The binder covered a mostly helical face of FlaF, a bacterial flagellar biosynthesis regulatory protein, where a strip of nonpolar side chains runs between polar and charged borders. All structures and changes in binding described here came from computation, and none was checked by experiment.

Target sequence: MKVPDYKDPSQQPANPLGAYAAQAKESLSQREKEAHALVKAANSMQKLVENMDGAGAADVSAEDIEVTLDYNRQLWALFYEKAEEQLEKAPDALSQNIISLGNFVFMRSRQISKETNRDAQKRLFSILVDINRQIATGLFSAR

Starting binder, a two-helix miniprotein of 71 residues: EEEEEEESEEDEEEAELLEKAFQSFFDKLDKLEEKIEELEKSGGDAEEALKQYDAYQKGFNSAVKTFARLL

Arg31 and all residues numbered above 71 belong to the target, and all mutations were in the binder. Each step was compared with the parent sequence, meaning the best design up to that point.

Step 1 changed Glu37 to Arg, Glu40 to Gln, Asn61 to Asp and Phe67 to Ile. The variant ranked far worse, with no reliable binding pose. In the parent sequence, Phe67 on the second helix lay against the target's Leu94, Asn97, Ile98, Leu101 and Ile135, a site that isoleucine may fill poorly. Gln40 could not keep the salt bridge to Arg123, and Asp61 would put a negative charge beside Asp130. Any of these could have contributed.

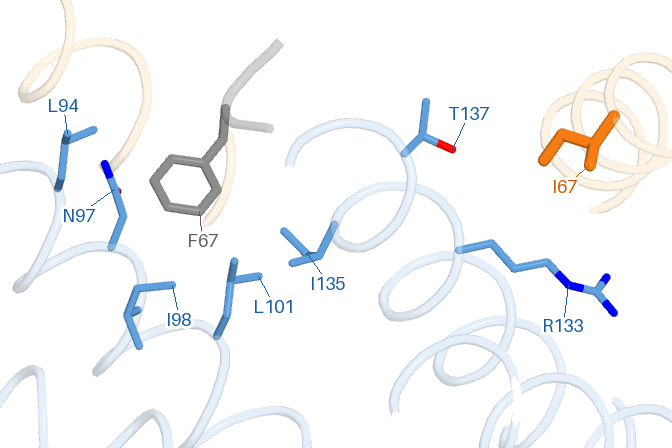
Phe67 to Ile, overlaid on the earlier pose near Leu94, Asn97, Ile98, Leu101 and Ile135, with the old side chain gray, the new one orange and target residues blue. Only one of the repeated predictions is pictured each time, with dashes for its possible hydrogen bonds; the text counts only contacts that most of the models share.

Step 2 combined Phe26 to Lys, Asp30 to Ile, Glu33 to Tyr and Phe67 to Val. Predicted binding was much weaker, and the binder could not be placed with confidence. On the first helix, Phe26 had rested on Ser100, Leu101 and Phe104, while Asp30 and Glu33 paired with Arg108 and Arg123. The set removed two aromatic rings and both of those acids, and offered a charged lysine to a largely nonpolar patch, so no single cause stood out.

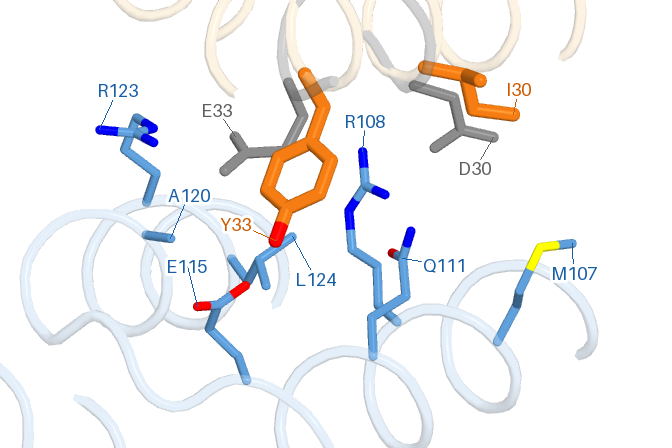
Glu33 to Tyr and Asp30 to Ile, overlaid on the earlier pose near Arg108, Arg123 and Leu124.

In step 3, Phe26 to Gln, Tyr53 to Phe, Asn61 to Tyr and Val64 to Phe were together predicted to be strongly deleterious. No dependable pose emerged. Val64 had fitted among Ile131, Gln134 and Ile135, with Asn61 nearby hydrogen bonding to Asp130, and two large rings may have crowded that stretch. Phe26 also lost its ring, and Tyr53, which lay on Arg123 and Ile127, lost its hydroxyl.

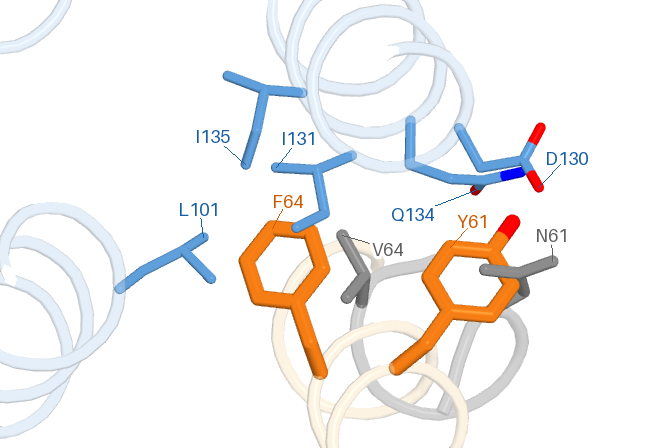
Val64 to Phe and Asn61 to Tyr, shown with Asp130, Ile131, Gln134 and Ile135.

Step 4 introduced Glu12 to Met, Glu19 to Val, Glu33 to Asp and Ala68 to Glu. This design ranked far worse and also lacked a trustworthy pose. Ala68 had sat against Ile135, an awkward neighbor for a larger, charged side chain. Valine could not reproduce the hydrogen bond from Glu19 to Ser100, and the shorter Asp33 may have struggled to reach Arg123. These possibilities could not be separated.

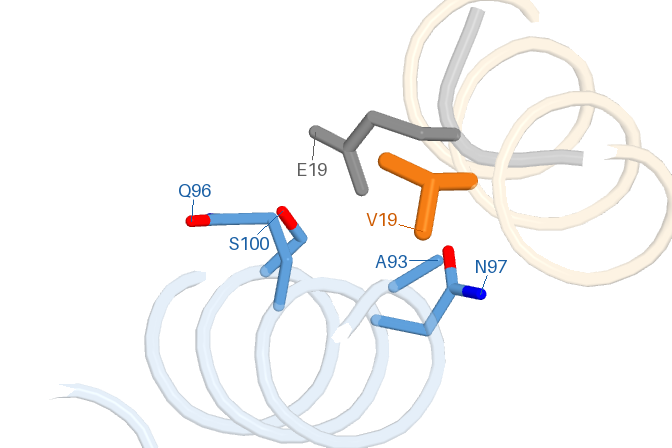
Glu19 to Val, overlaid on the earlier pose near Gln96, Asn97 and Ser100.

Step 5 changed Asp11 to Asn. Predicted binding was stronger, and this variant became the parent sequence. Neither side chain, early in the first helix, made lasting contact with the target, so direct contacts did not explain the gain. Removing a charge from a very acidic part of the binder may have helped indirectly.

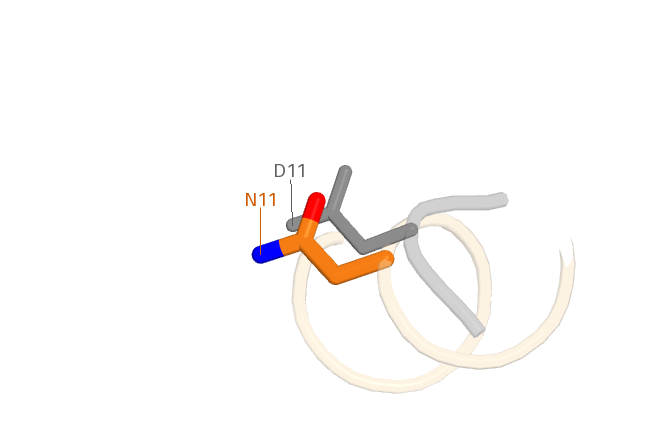
Asp11 to Asn, with no target residue near enough to be drawn.

Step 6 brought Glu16 to Ala, Glu19 to Asn, Lys65 to Gly and Leu70 to Ile. The combination ranked far worse. Position 16 only grazed Ala93 before and after. Asn19 gave up the contact with Gln96 but still hydrogen bonded to Ser100 and, through a backbone bond, to Asn97. Ile70 stayed on Leu94, whereas Gly65 lost most of the lysine's contact with Gln134. Elsewhere, Glu33 left Leu124 and Leu71 lost its backbone hydrogen bond to the target's Arg31. Glycine and isoleucine both favor helices less than the residues they replaced, so the end of the second helix may have loosened.

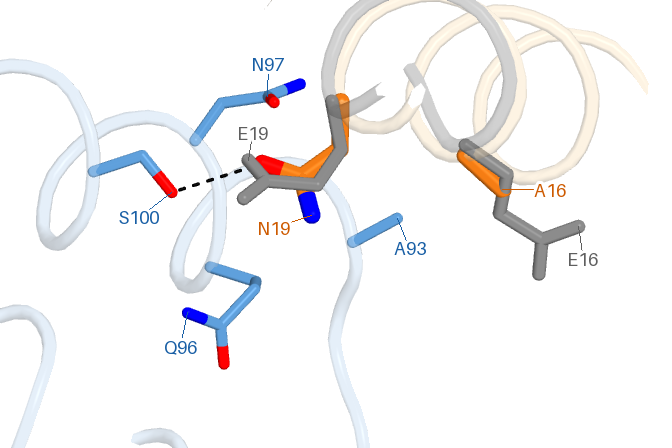
Glu19 to Asn and Glu16 to Ala, shown with Ala93, Gln96, Asn97 and Ser100.

Glu40 to Leu, in step 7, was predicted to be strongly deleterious. In the current parent sequence, Glu40 only brushed Asn117 and Arg123, and leucine made no stable contact. Farther along the helix, Glu12 lost its hold on Ala93 and Glu19 its hydrogen bond to Asn97. A subtle shift of the helix was possible, but the local contacts did not account for so large an effect.

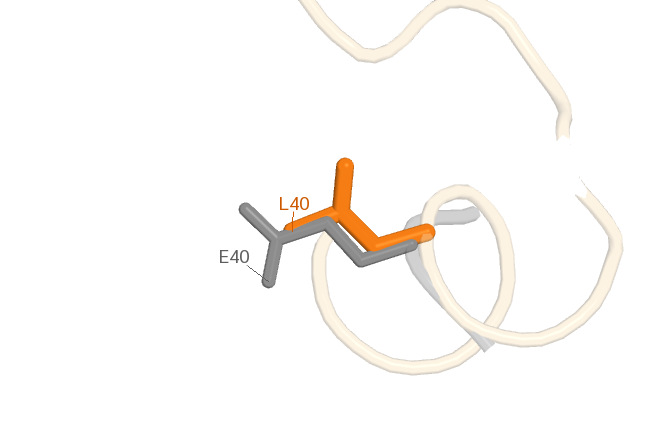
Glu40 to Leu, with the old binder overlaid on the new pose and no target residue close enough to show.

Step 8 changed Glu12 to Gln, Glu16 to Ala, Glu19 to Asn and Glu37 to Asp. The design ranked better, and all four mutations joined Asn11 in the new parent sequence. Glu12 had been close to the like-charged Asp92, whereas neutral Gln12 hydrogen bonded to it and kept the bond to the Ala93 backbone. Asp37 no longer touched Ala120 or approached the negative Glu115. Ala16 still skimmed Ala93, Asn19 lay against Asn97 and bonded to Ser100, and Asn61 moved its hydrogen bond from Asp130 to Gln134.

Relief of charge repulsion was a plausible reason for the gain, though no mutation was tested alone. Because Ala16 and Asn19 had also appeared in step 6, that earlier loss more likely came from Gly65, Ile70 or both.

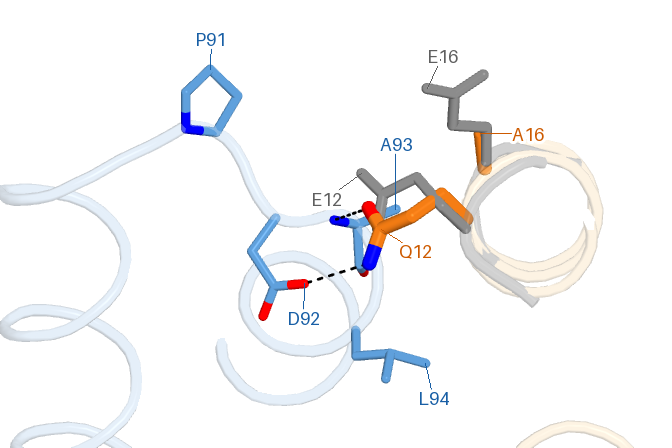
Glu12 to Gln and Glu16 to Ala, shown with Asp92, Ala93 and Leu94.

Step 9 changed Asn61 to Lys. Predicted binding was essentially unchanged, and Asn61 stayed. Lysine still lay against Asp130 and Gln134, but it lost the hydrogen bond to Gln134 and formed no salt bridge with Asp130. That hydrogen bond therefore seemed dispensable.

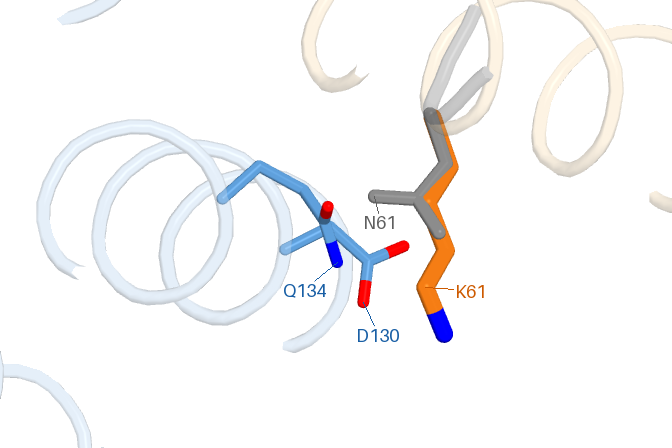
Asn61 to Lys beside Asp130 and Gln134.

Asp30 to Met, in step 10, was predicted to be neutral and was not carried forward. The salt bridge with Arg108 gave way to a nonpolar contact with Met107. Glu33 switched partners from Arg123 to Arg108, and Ile36 came away from Arg123. The gains and losses may have roughly cancelled.

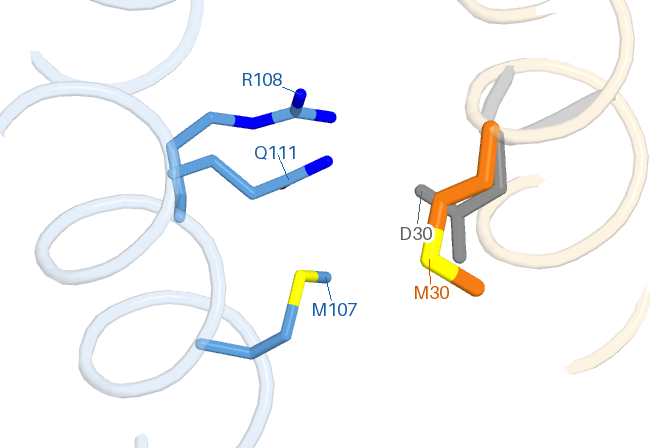
Asp30 to Met beside Met107, Arg108 and Gln111.

Step 11 changed Phe26 to Tyr, and predicted binding became much weaker. The ring kept Phe104 and reached Met107, but left Ser100 and Leu101. Packing was also lost between Asn19 and Asn97, Leu29 and Ile127, and Ile36 and Arg123. The added hydroxyl probably did not fit the site and displaced the ring. This suggested that losing Phe26 had also mattered in steps 2 and 3.

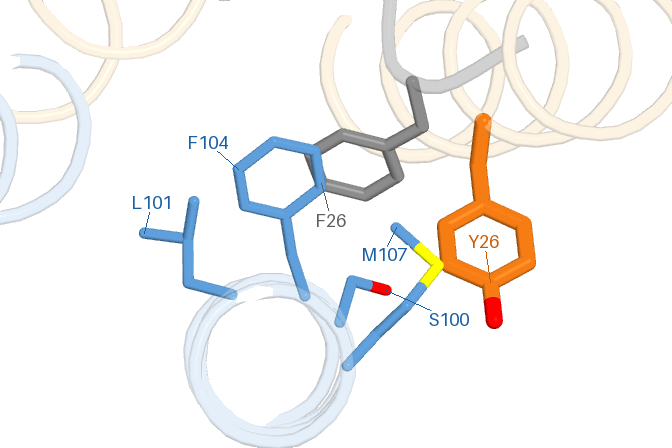
Phe26 to Tyr, shown with Ser100, Leu101, Phe104 and Met107.

With Ser8 to Glu in step 12, the design ranked about level with the parent sequence, which was kept. Neither residue engaged the target consistently. Gln12 lost its packing against Ala93, apparently at little cost.

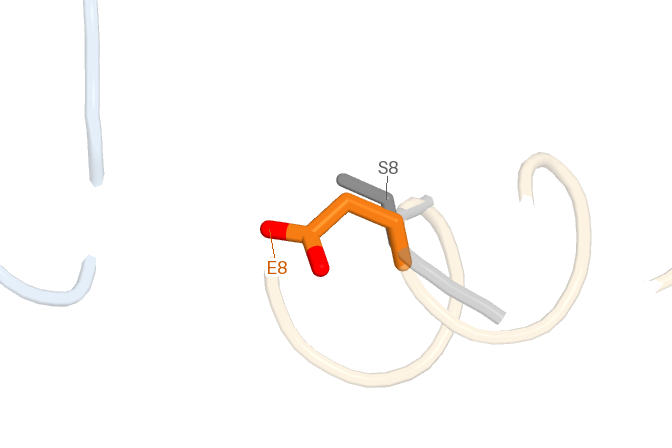
Ser8 to Glu, with no target residue within drawing range.

Step 13 changed Glu13 to Lys, which was predicted to be neutral and was not adopted. This position also had no lasting target contact, and Gln12 again slipped off Ala93. Since reversing this charge made little difference, lower overall acidity was unlikely to be the whole explanation for steps 5 and 8.

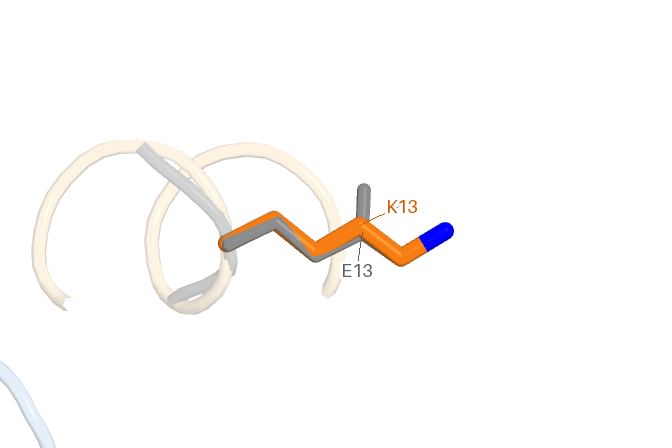
Glu13 to Lys, with no target residue nearby to draw.

Step 14 combined Phe26 to Leu, Leu50 to Ala, Phe67 to Leu and Leu71 to Tyr. It ranked far worse, and its position on the target was uncertain. Two phenylalanines that had packed against Leu101 became smaller, as did Leu50, which had leaned on Arg123. The terminal Leu71, which had touched Ile135 and Leu139, became bulkier. Poorer packing at several sites was a likely cause.

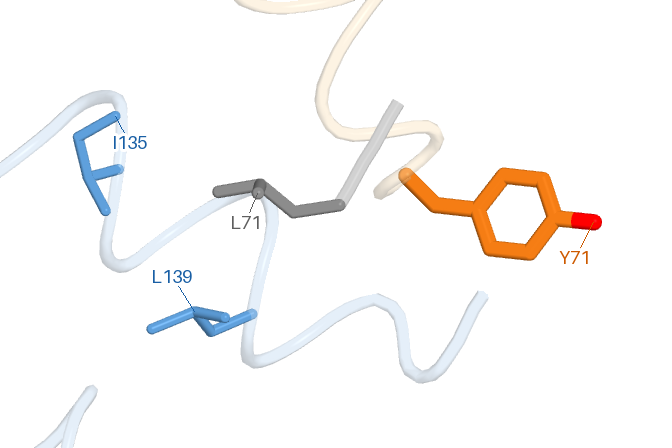
Leu71 to Tyr, overlaid on the earlier pose near Ile135 and Leu139.

Step 15 made Phe67 to Leu alone. Predicted binding was weaker, and Phe67 was retained. Leucine reached Asn97 and Ile135 but not Leu94, Ile98 or Leu101. Val64 gained a contact with Leu101 as Phe22 lost one, and Asn61 turned from Gln134 back to Asp130. The site appeared to need the breadth of the ring, consistent with the isoleucine and valine variants. The milder loss implied that other mutations had added to the damage in step 14.

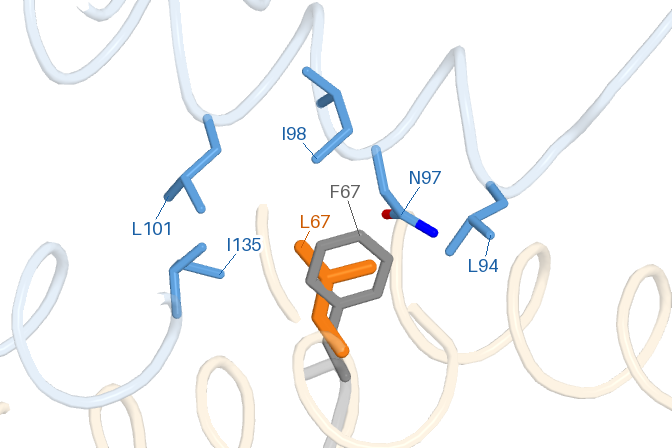
Phe67 to Leu among Leu94, Asn97, Ile98, Leu101 and Ile135.

Step 16 changed Gln23 to Leu. It ranked about the same, so the parent sequence stood. Glutamine had hydrogen bonded to Ser100, which leucine scarcely reached. The bond may have been redundant, as Asn19 also bonded to that serine in the parent sequence.

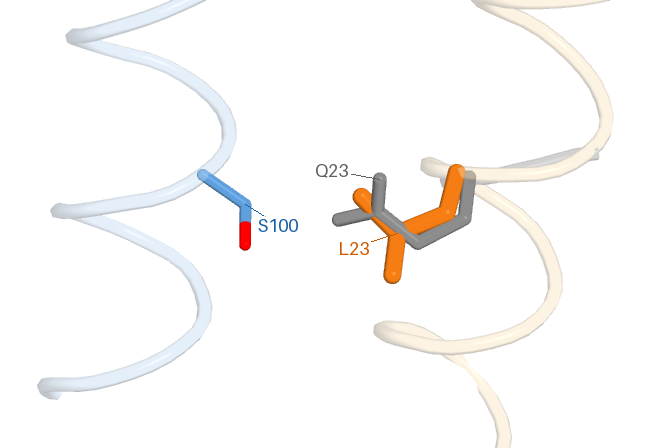
Gln23 to Leu beside Ser100.

The best design overall came from step 8. It carried Asp11 to Asn, Glu12 to Gln, Glu16 to Ala, Glu19 to Asn and Glu37 to Asp, and it ranked better than the start, with a confidently modelled interface.

Final binder sequence: EEEEEEESEENQEEAALLNKAFQSFFDKLDKLEEKIDELEKSGGDAEEALKQYDAYQKGFNSAVKTFARLL

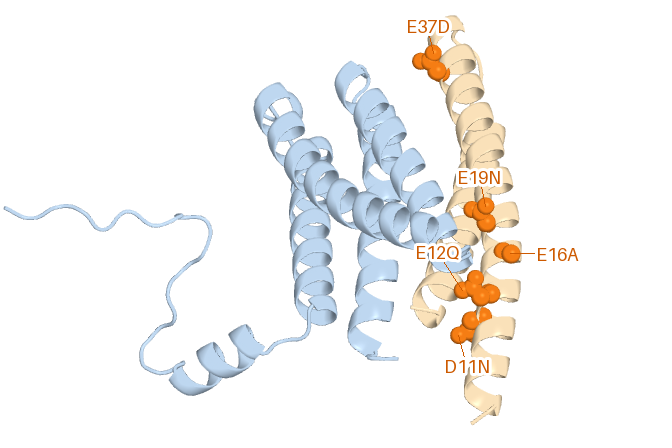
The whole final complex, with the target pale blue, the binder pale orange and side chains that differ from the start as orange spheres.

Overall, the predictions favored a binder that filled FlaF's nonpolar strip closely. The clearest preferences were phenylalanine at binder position 26, against Leu101 and Phe104, and at 67, among Leu94, Ile98, Leu101 and Ile135. Phe22, Tyr53, Phe60, Val64, Ala68, Leu70 and Leu71 completed that surface, though none was varied alone. At the borders, the favored design had neutral polar side chains at 12 and 19 facing Asp92, Asn97 and Ser100, a short Asp37 clear of Glu115, and acids at 30 and 33 facing Arg108 and Arg123. Positions 8, 13, 23, 30 and 61 each tolerated the one substitution tested alone.

The predictions argued against tyrosine at 26, a smaller side chain at 67 and leucine at 40. More tentatively, they disfavored bulk at 64, charge at 68, glycine late in the second helix and an acid close to Asp92. Asn11 was preferred and Glu40 worth keeping despite little or no contact, so positions off the interface could not be assumed to be free.